# Side-chain edits in a minibinder against a Bacillus HEPN domain protein

The starting design is a 70-residue minibinder that lays its first and third helices against a largely helical surface of its target, a HEPN domain-containing protein from Bacillus.

Target sequence: MKNFSEANLWFEIADSDLRASNHLLSLIPIPFAIICYHCQQCAEKYLKGYLTLKGTHPPKTHNLLLLAKECAEFNMEFNDLIDDCAELNSYAIEVRYPYFEELNKTDVSQAIKSAGNIKSFVLETIK

Starting binder sequence: MTEEERKEGIVRFAEQAYEFLIALLKAYGATEDEIEEVKRRRKKVAFTYDLDAFITFLAILFVKVVDRAQ

Predicted complex (target, then binder):
Amino acid sequence: MKNFSEANLWFEIADSDLRASNHLLSLIPIPFAIICYHCQQCAEKYLKGYLTLKGTHPPKTHNLLLLAKECAEFNMEFNDLIDDCAELNSYAIEVRYPYFEELNKTDVSQAIKSAGNIKSFVLETIK
Amino acid sequence: MTEEERKEGIVRFAEQAYEFLIALLKAYGATEDEIEEVKRRRKKVAFTYDLDAFITFLAILFVKVVDRAQ
């Protein structure tokens, strides 16, 4: 199905962002801001992939709350992702720059968890 | 944030990502052609301001290089 092929491309690219995040944790020093940005990108691409699967053209935005709201038009359970989306929204460069320098390991752990939650939710929803 | 501040932030973030990732890419065995492509794309951000395209390229390349090394 054409929509599934296009959505799967979003998911594959999103997975690259999450895998990069996990590998970057092995660096010394840990690049906290870069990891959190990848987590935001993973979530963004999963939500856009879902919208693509549902036959819509995802908006050009980094705003995860807006994307989740659009997903909720198809499945109200996307409202359960609001906290994870809000957490990651602060890592979009256009919202947080130049304030990235105050991130720490707790921020990174939460970002990875939130990105993983959004990924898992989307994949379970489309089974 | 002004448009000029946004553009400056984008360029600075791309440079930081490059500085962190280039040594790691080399350590995992990225080819010279792959490294030159990263350099070219990083320079492109200075006039396109397309951070998403650059970071997407980096994520895909990084995973490819790491998977190849394993």

All structures and outcomes here come from computational prediction, and none from an assay.

On binder helix 1, Phe13 lies among target Ala33, Ile34, Tyr37, Ile93 and Phe100, while Phe20, Leu21 and Leu24 cover a nonpolar patch around target Leu24, Leu27 and Pro31. Helix 3 runs across the target from Tyr37 to Arg19, mixing nonpolar contacts with polar ones made by binder Asp52, Thr56 and Asp67. Each candidate is built from and compared with the reference, the best design so far, and every edit is to the binder.

## 1. Tyrosine in place of Phe20, valine in place of Thr56

Together, these substitutions reduce predicted affinity for the target. In the reference, Phe20 touches target Leu27, Pro31 and Ile34, and Thr56 hydrogen-bonds to target Lys45. Tyrosine brings a hydroxyl to a nonpolar patch, and valine lacks the hydroxyl needed to bond to lysine. Either could matter, but the candidate cannot be placed reliably on the target, so the cause stays open. The starting design remains the reference.

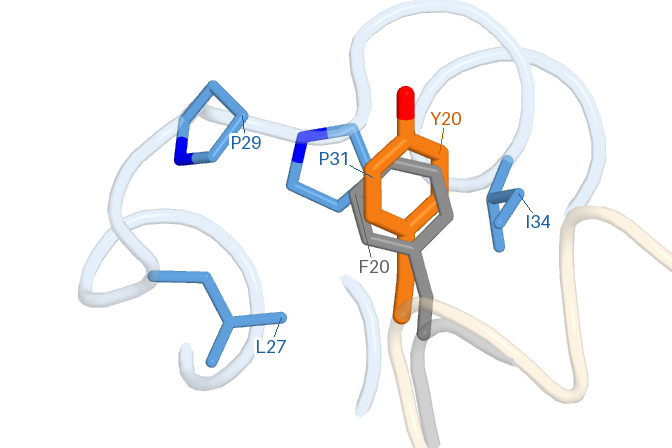
Tyrosine (orange) in place of Phe20 (gray), with target Leu27, Pro29, Pro31 and Ile34 in blue. Throughout, dashed lines are the polar contacts of just the one model drawn; a bond that most other predictions lack is treated as absent in the text.

## 2. Methionine in place of Ile55

Methionine at this helix 3 position makes for a far better predicted binder. Isoleucine meets target Tyr37, whereas methionine reaches both Tyr37 and His38. Its longer, unbranched chain probably fits more easily along these rings. Binder Gln16 also gains contact with target Phe100. This candidate becomes the reference.

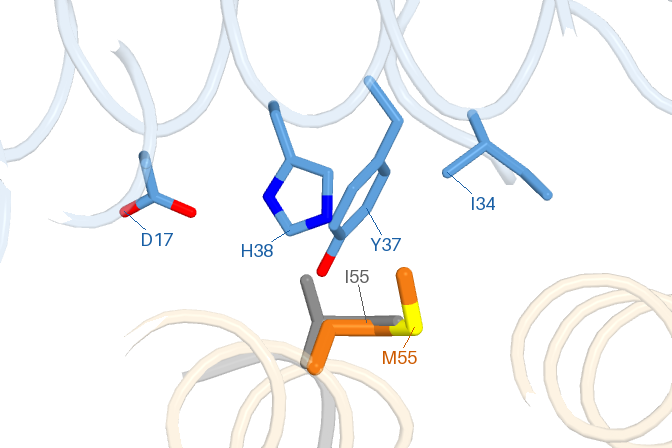
Methionine in place of Ile55, with target Asp17, Ile34, Tyr37 and His38.

## 3. Proline in place of Asp52

The proline variant's affinity is estimated to be close to that of the reference. Asp52, early in helix 3, hydrogen-bonds to target Tyr37 and His62, while proline only grazes those residues and Gln41. The bonds may add little net benefit, and proline is often tolerated near the start of a helix. Asp52 stays.

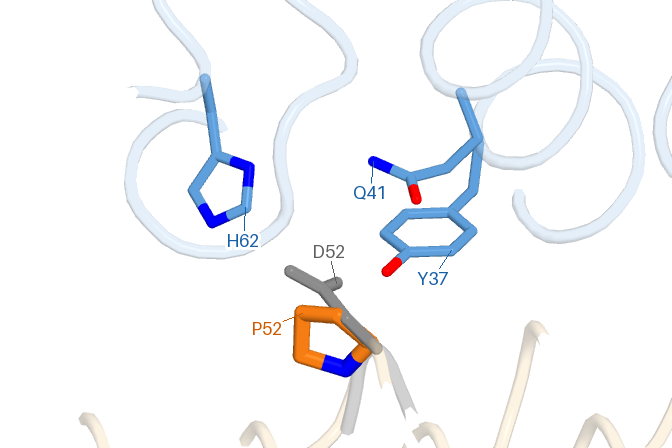
Proline in place of Asp52, with target Tyr37, Gln41 and His62.

## 4. Arginine in place of Thr56

The arginine substitution sharply reduces predicted affinity. The hydrogen bond to target Lys45 disappears, and arginine rests against target Ile13 instead. Binder Leu51 also loses contact with target Tyr37. A long, positively charged side chain plausibly suits the neighbourhood of a lysine much less than a small hydroxyl does. Thr56 is retained.

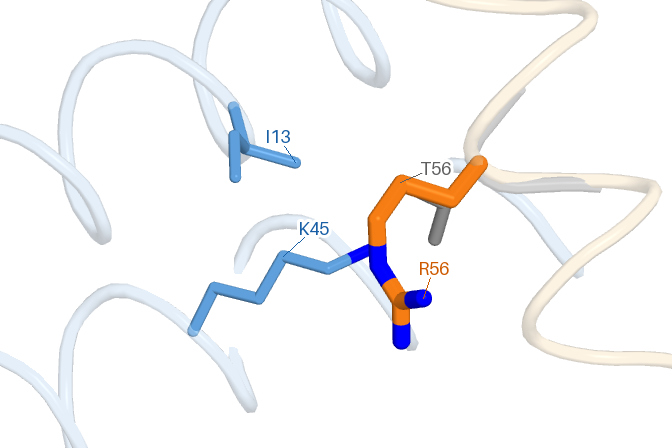
Arginine in place of Thr56, with target Ile13 and Lys45.

## 5. Leucine in place of both Gly9 and Phe13

These helix 1 edits make for a far worse binder in the prediction. In the reference, Gly9 skims target Ile93 and Tyr97, and Phe13 nestles in the cluster around target Ile34 and Tyr37. Neither leucine holds a steady contact, and the binder sits differently on the target. Added bulk at position 9, loss of the ring at 13, or both may be responsible. Neither edit is kept.

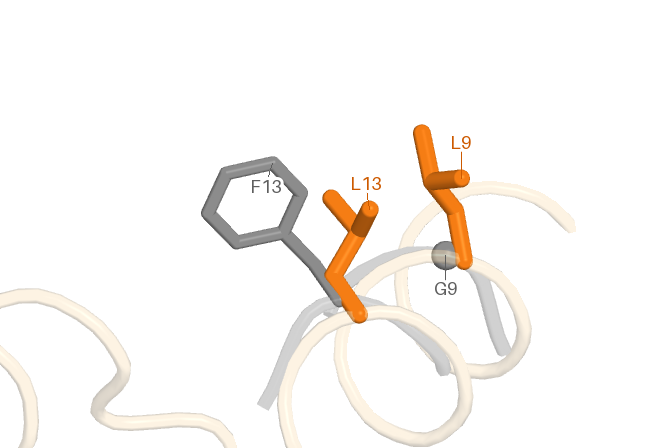
Leucine in place of Gly9 and Phe13, with the old binder laid onto the new pose.

## 6. Leucine in place of Phe62

The leucine variant's affinity is estimated to be far higher than that of the reference. Phe62, on helix 3, contacts target Ala20 and His23, and leucine keeps only Ala20. Elsewhere, binder Met1 gains target Tyr97 and binder Gln16 leaves target Phe100. The contacts alone do not explain so large a gain, though a smaller side chain may let the helices settle together more comfortably. Leu62 joins Met55 in the new reference.

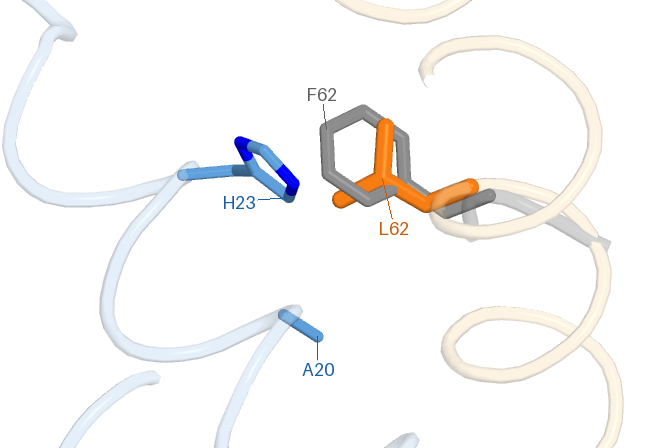
Leucine in place of Phe62, with target Ala20 and His23.

## 7. Glutamine in place of Glu5, glycine in place of Leu62

This pair of substitutions greatly reduces computed affinity. Position 5, on helix 1, only brushes target Tyr97 with either side chain. Gly62 gives up the contact with target Ala20, and binder Leu24 loses target His23 and Leu24. Glycine is the likelier cause, since it leaves a gap and tends to destabilize helices, but the edits are not tested apart. The reference stands.

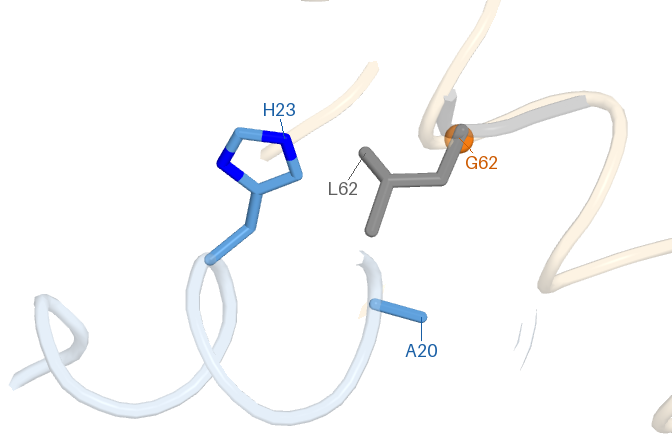
Glycine in place of Leu62, with target Ala20 and His23.

## 8. Alanine in place of Phe20

Alanine here makes for an essentially unchanged predicted binder. It keeps the contact with target Pro31 but no longer reaches Leu27 or Ile34. The large ring evidently contributes less than its contacts suggest. With no gain, Phe20 stays in the reference.

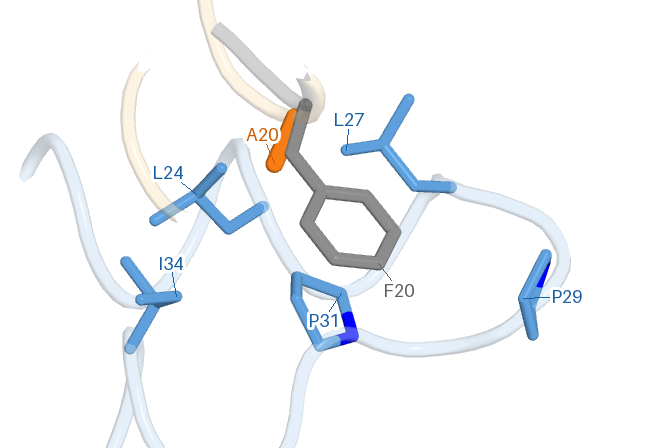
Alanine in place of Phe20, with target Leu24, Leu27, Pro29, Pro31 and Ile34.

## 9. Alanine in place of Val66

This variant's estimated affinity is close to that of the reference. Both side chains, late in helix 3, touch target His23, and in the candidate binder Tyr28 also lies against that histidine and hydrogen-bonds to it. The new interaction may offset the smaller side chain. Val66 is retained.

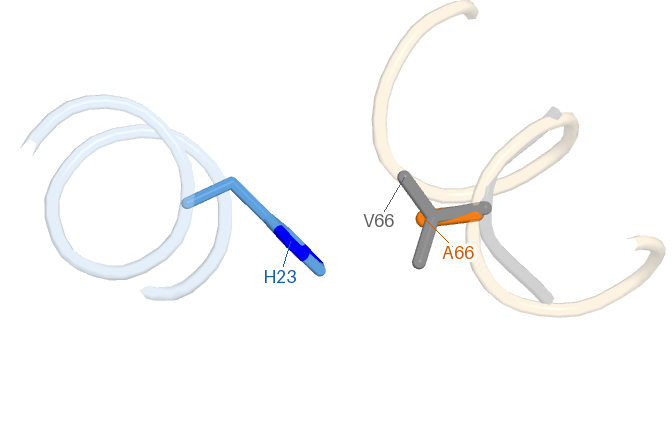
Alanine in place of Val66, with target His23.

## 10. Alanine in place of Phe20, histidine in place of Leu21

The double substitution enhances predicted affinity. Binder Ala20 again touches only target Pro31. His21 preserves leucine's contact with target Leu24 and adds a hydrogen bond to target His38. Because alanine alone is neutral in candidate 8, the gain probably comes from histidine, whose ring offers both a packing surface and a polar partner. Whether it needs the smaller neighbour is untested. Both edits enter the reference.

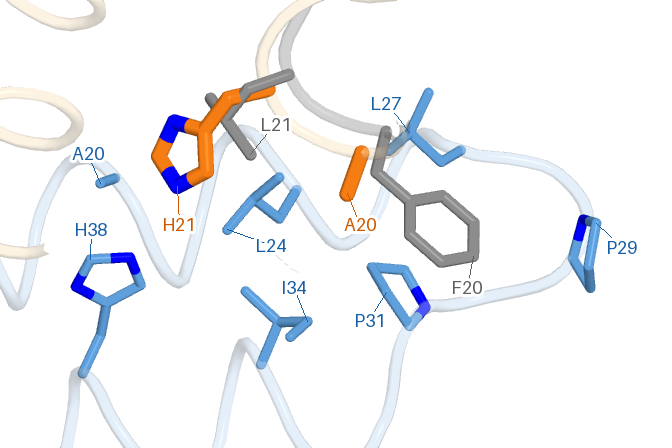
Alanine in place of Phe20 and histidine in place of Leu21, with target residues including Leu24, Pro31 and His38.

## 11. Valine in place of Leu51

Valine makes for a binder of about the same predicted strength. Leu51, on helix 3, leans on target Tyr37, while the shorter valine scarcely reaches Tyr37 or Arg96. This contact therefore appears to carry little weight. Leu51 stays.

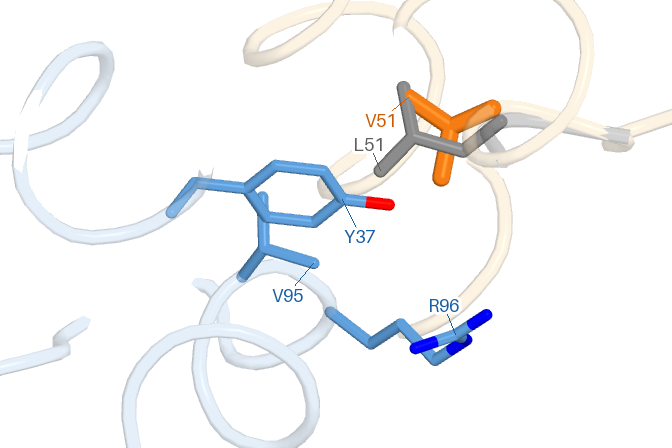
Valine in place of Leu51, with target Tyr37, Val95 and Arg96.

## 12. Alanine in place of Leu24

The alanine variant's affinity is estimated to be near that of the reference. Binder Leu24 spans target His23, Leu24 and Leu27, and alanine retains only Leu27. Binder Leu62 picks up target His23 and Leu24, which may compensate, although binder Ile60 loses target Ile13. The edit is not carried forward.

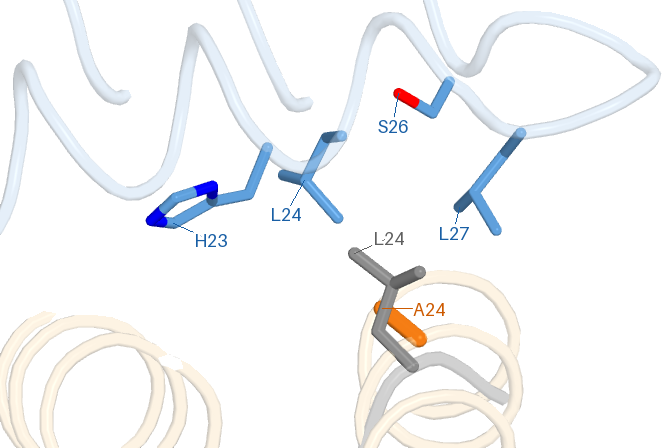
Alanine in place of binder Leu24, with target His23, Leu24, Ser26 and Leu27.

## 13. Proline in place of Asp52, on the current reference

The proline substitution is again neutral with respect to predicted affinity. Asp52 now forms a salt bridge with target Arg96 as well as its hydrogen bonds to Tyr37 and His62. Proline trades these for simple contact with target His62, and binder Met1 loses target Tyr97. The polar interactions may only just repay the cost of taking aspartate out of water. The reference is unchanged.

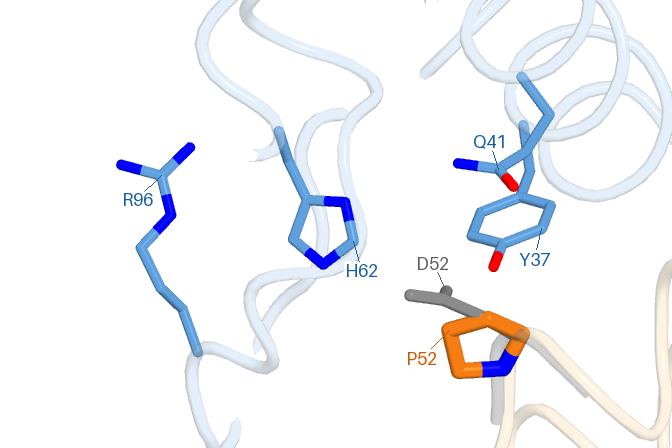
Proline in place of Asp52, with target Tyr37, Gln41, His62 and Arg96.

## 14. Glutamate in place of Asp67

Glutamate makes for a comparable binder in the prediction. Either acid, at the end of helix 3, forms a salt bridge with target Arg19, so the pairing seems to tolerate extra length. Binder Leu62 gains target Leu24, while binder Ile60 loses target Ile13. Asp67 stays.

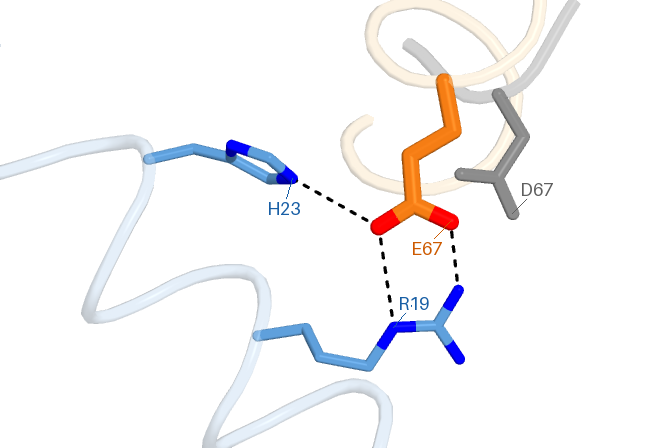
Glutamate in place of Asp67, with target Arg19 and His23.

## 15. Histidine in place of Leu24, phenylalanine in place of Asp52

This variant's affinity is estimated to be far lower than that of the reference. His24 keeps only target Leu27, and Phe52 exchanges aspartate's polar bonds for contact with target Gln41 and His62. The binder shifts, and its Met1 loses target Tyr97. Candidates 12 and 13 shed similar contacts harmlessly, so the trouble probably lies in what is added: a bulky ring at 52, a polar ring at 24, or both. Neither edit is kept.

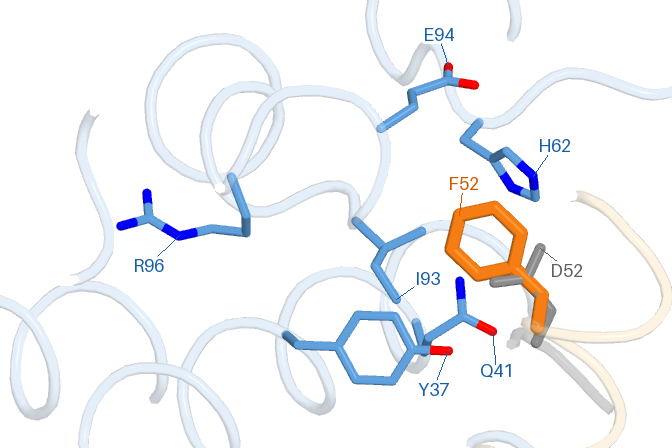
Phenylalanine in place of Asp52, with target residues including Tyr37, Gln41, His62 and Arg96.

## 16. Alanine in place of Leu24, proline in place of Asp52

Together, these substitutions are neutral for computed affinity. Ala24 retains target Leu27, and Pro52 makes only glancing contact with target Tyr37 and His62. Binder Leu62 gains target Leu24, and binder Ile60 loses target Ile13. Both original side chains can thus be replaced at once, which supports the inference that candidate 15 suffers from its incoming residues. The reference stands.

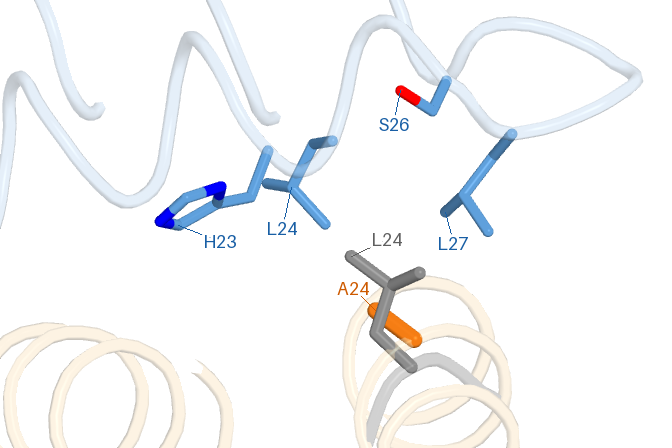
Alanine in place of binder Leu24, with target His23, Leu24, Ser26 and Leu27.

## The final design and what the target favors

The best design overall is candidate 10, which is predicted to bind far better than the start and has a confidently modelled interface. It carries alanine in place of Phe20, histidine in place of Leu21, methionine in place of Ile55 and leucine in place of Phe62.

Final binder sequence: MTEEERKEGIVRFAEQAYEAHIALLKAYGATEDEIEEVKRRRKKVAFTYDLDAFMTFLAILLVKVVDRAQ

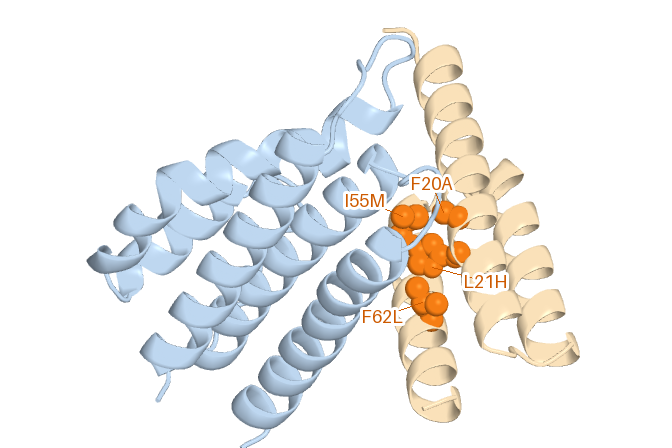
The final complex, with the target pale blue, the binder pale orange and the side chains that differ from the start as orange spheres.

On helix 3, the predictions favor a flexible methionine at 55 against target Tyr37 and His38, a small hydrogen-bonding threonine at 56 beside target Lys45, and a medium-sized leucine at 62 over target Ala20. On helix 1, they favor histidine at 21, bonded to target His38 and tested only alongside alanine at 20. They also support keeping the aromatic Phe13 together with the small Gly9.

Binder positions 20, 24, 51 and 66 each accept a smaller nonpolar residue with little predicted change, 52 accepts proline, and 67 accepts either acid opposite target Arg19. The predictions disfavor arginine at 56 and phenylalanine at 62. Less certainly, because the evidence comes from paired edits, they also argue against glycine at 62, tyrosine at 20 with valine at 56, and histidine at 24 with phenylalanine at 52.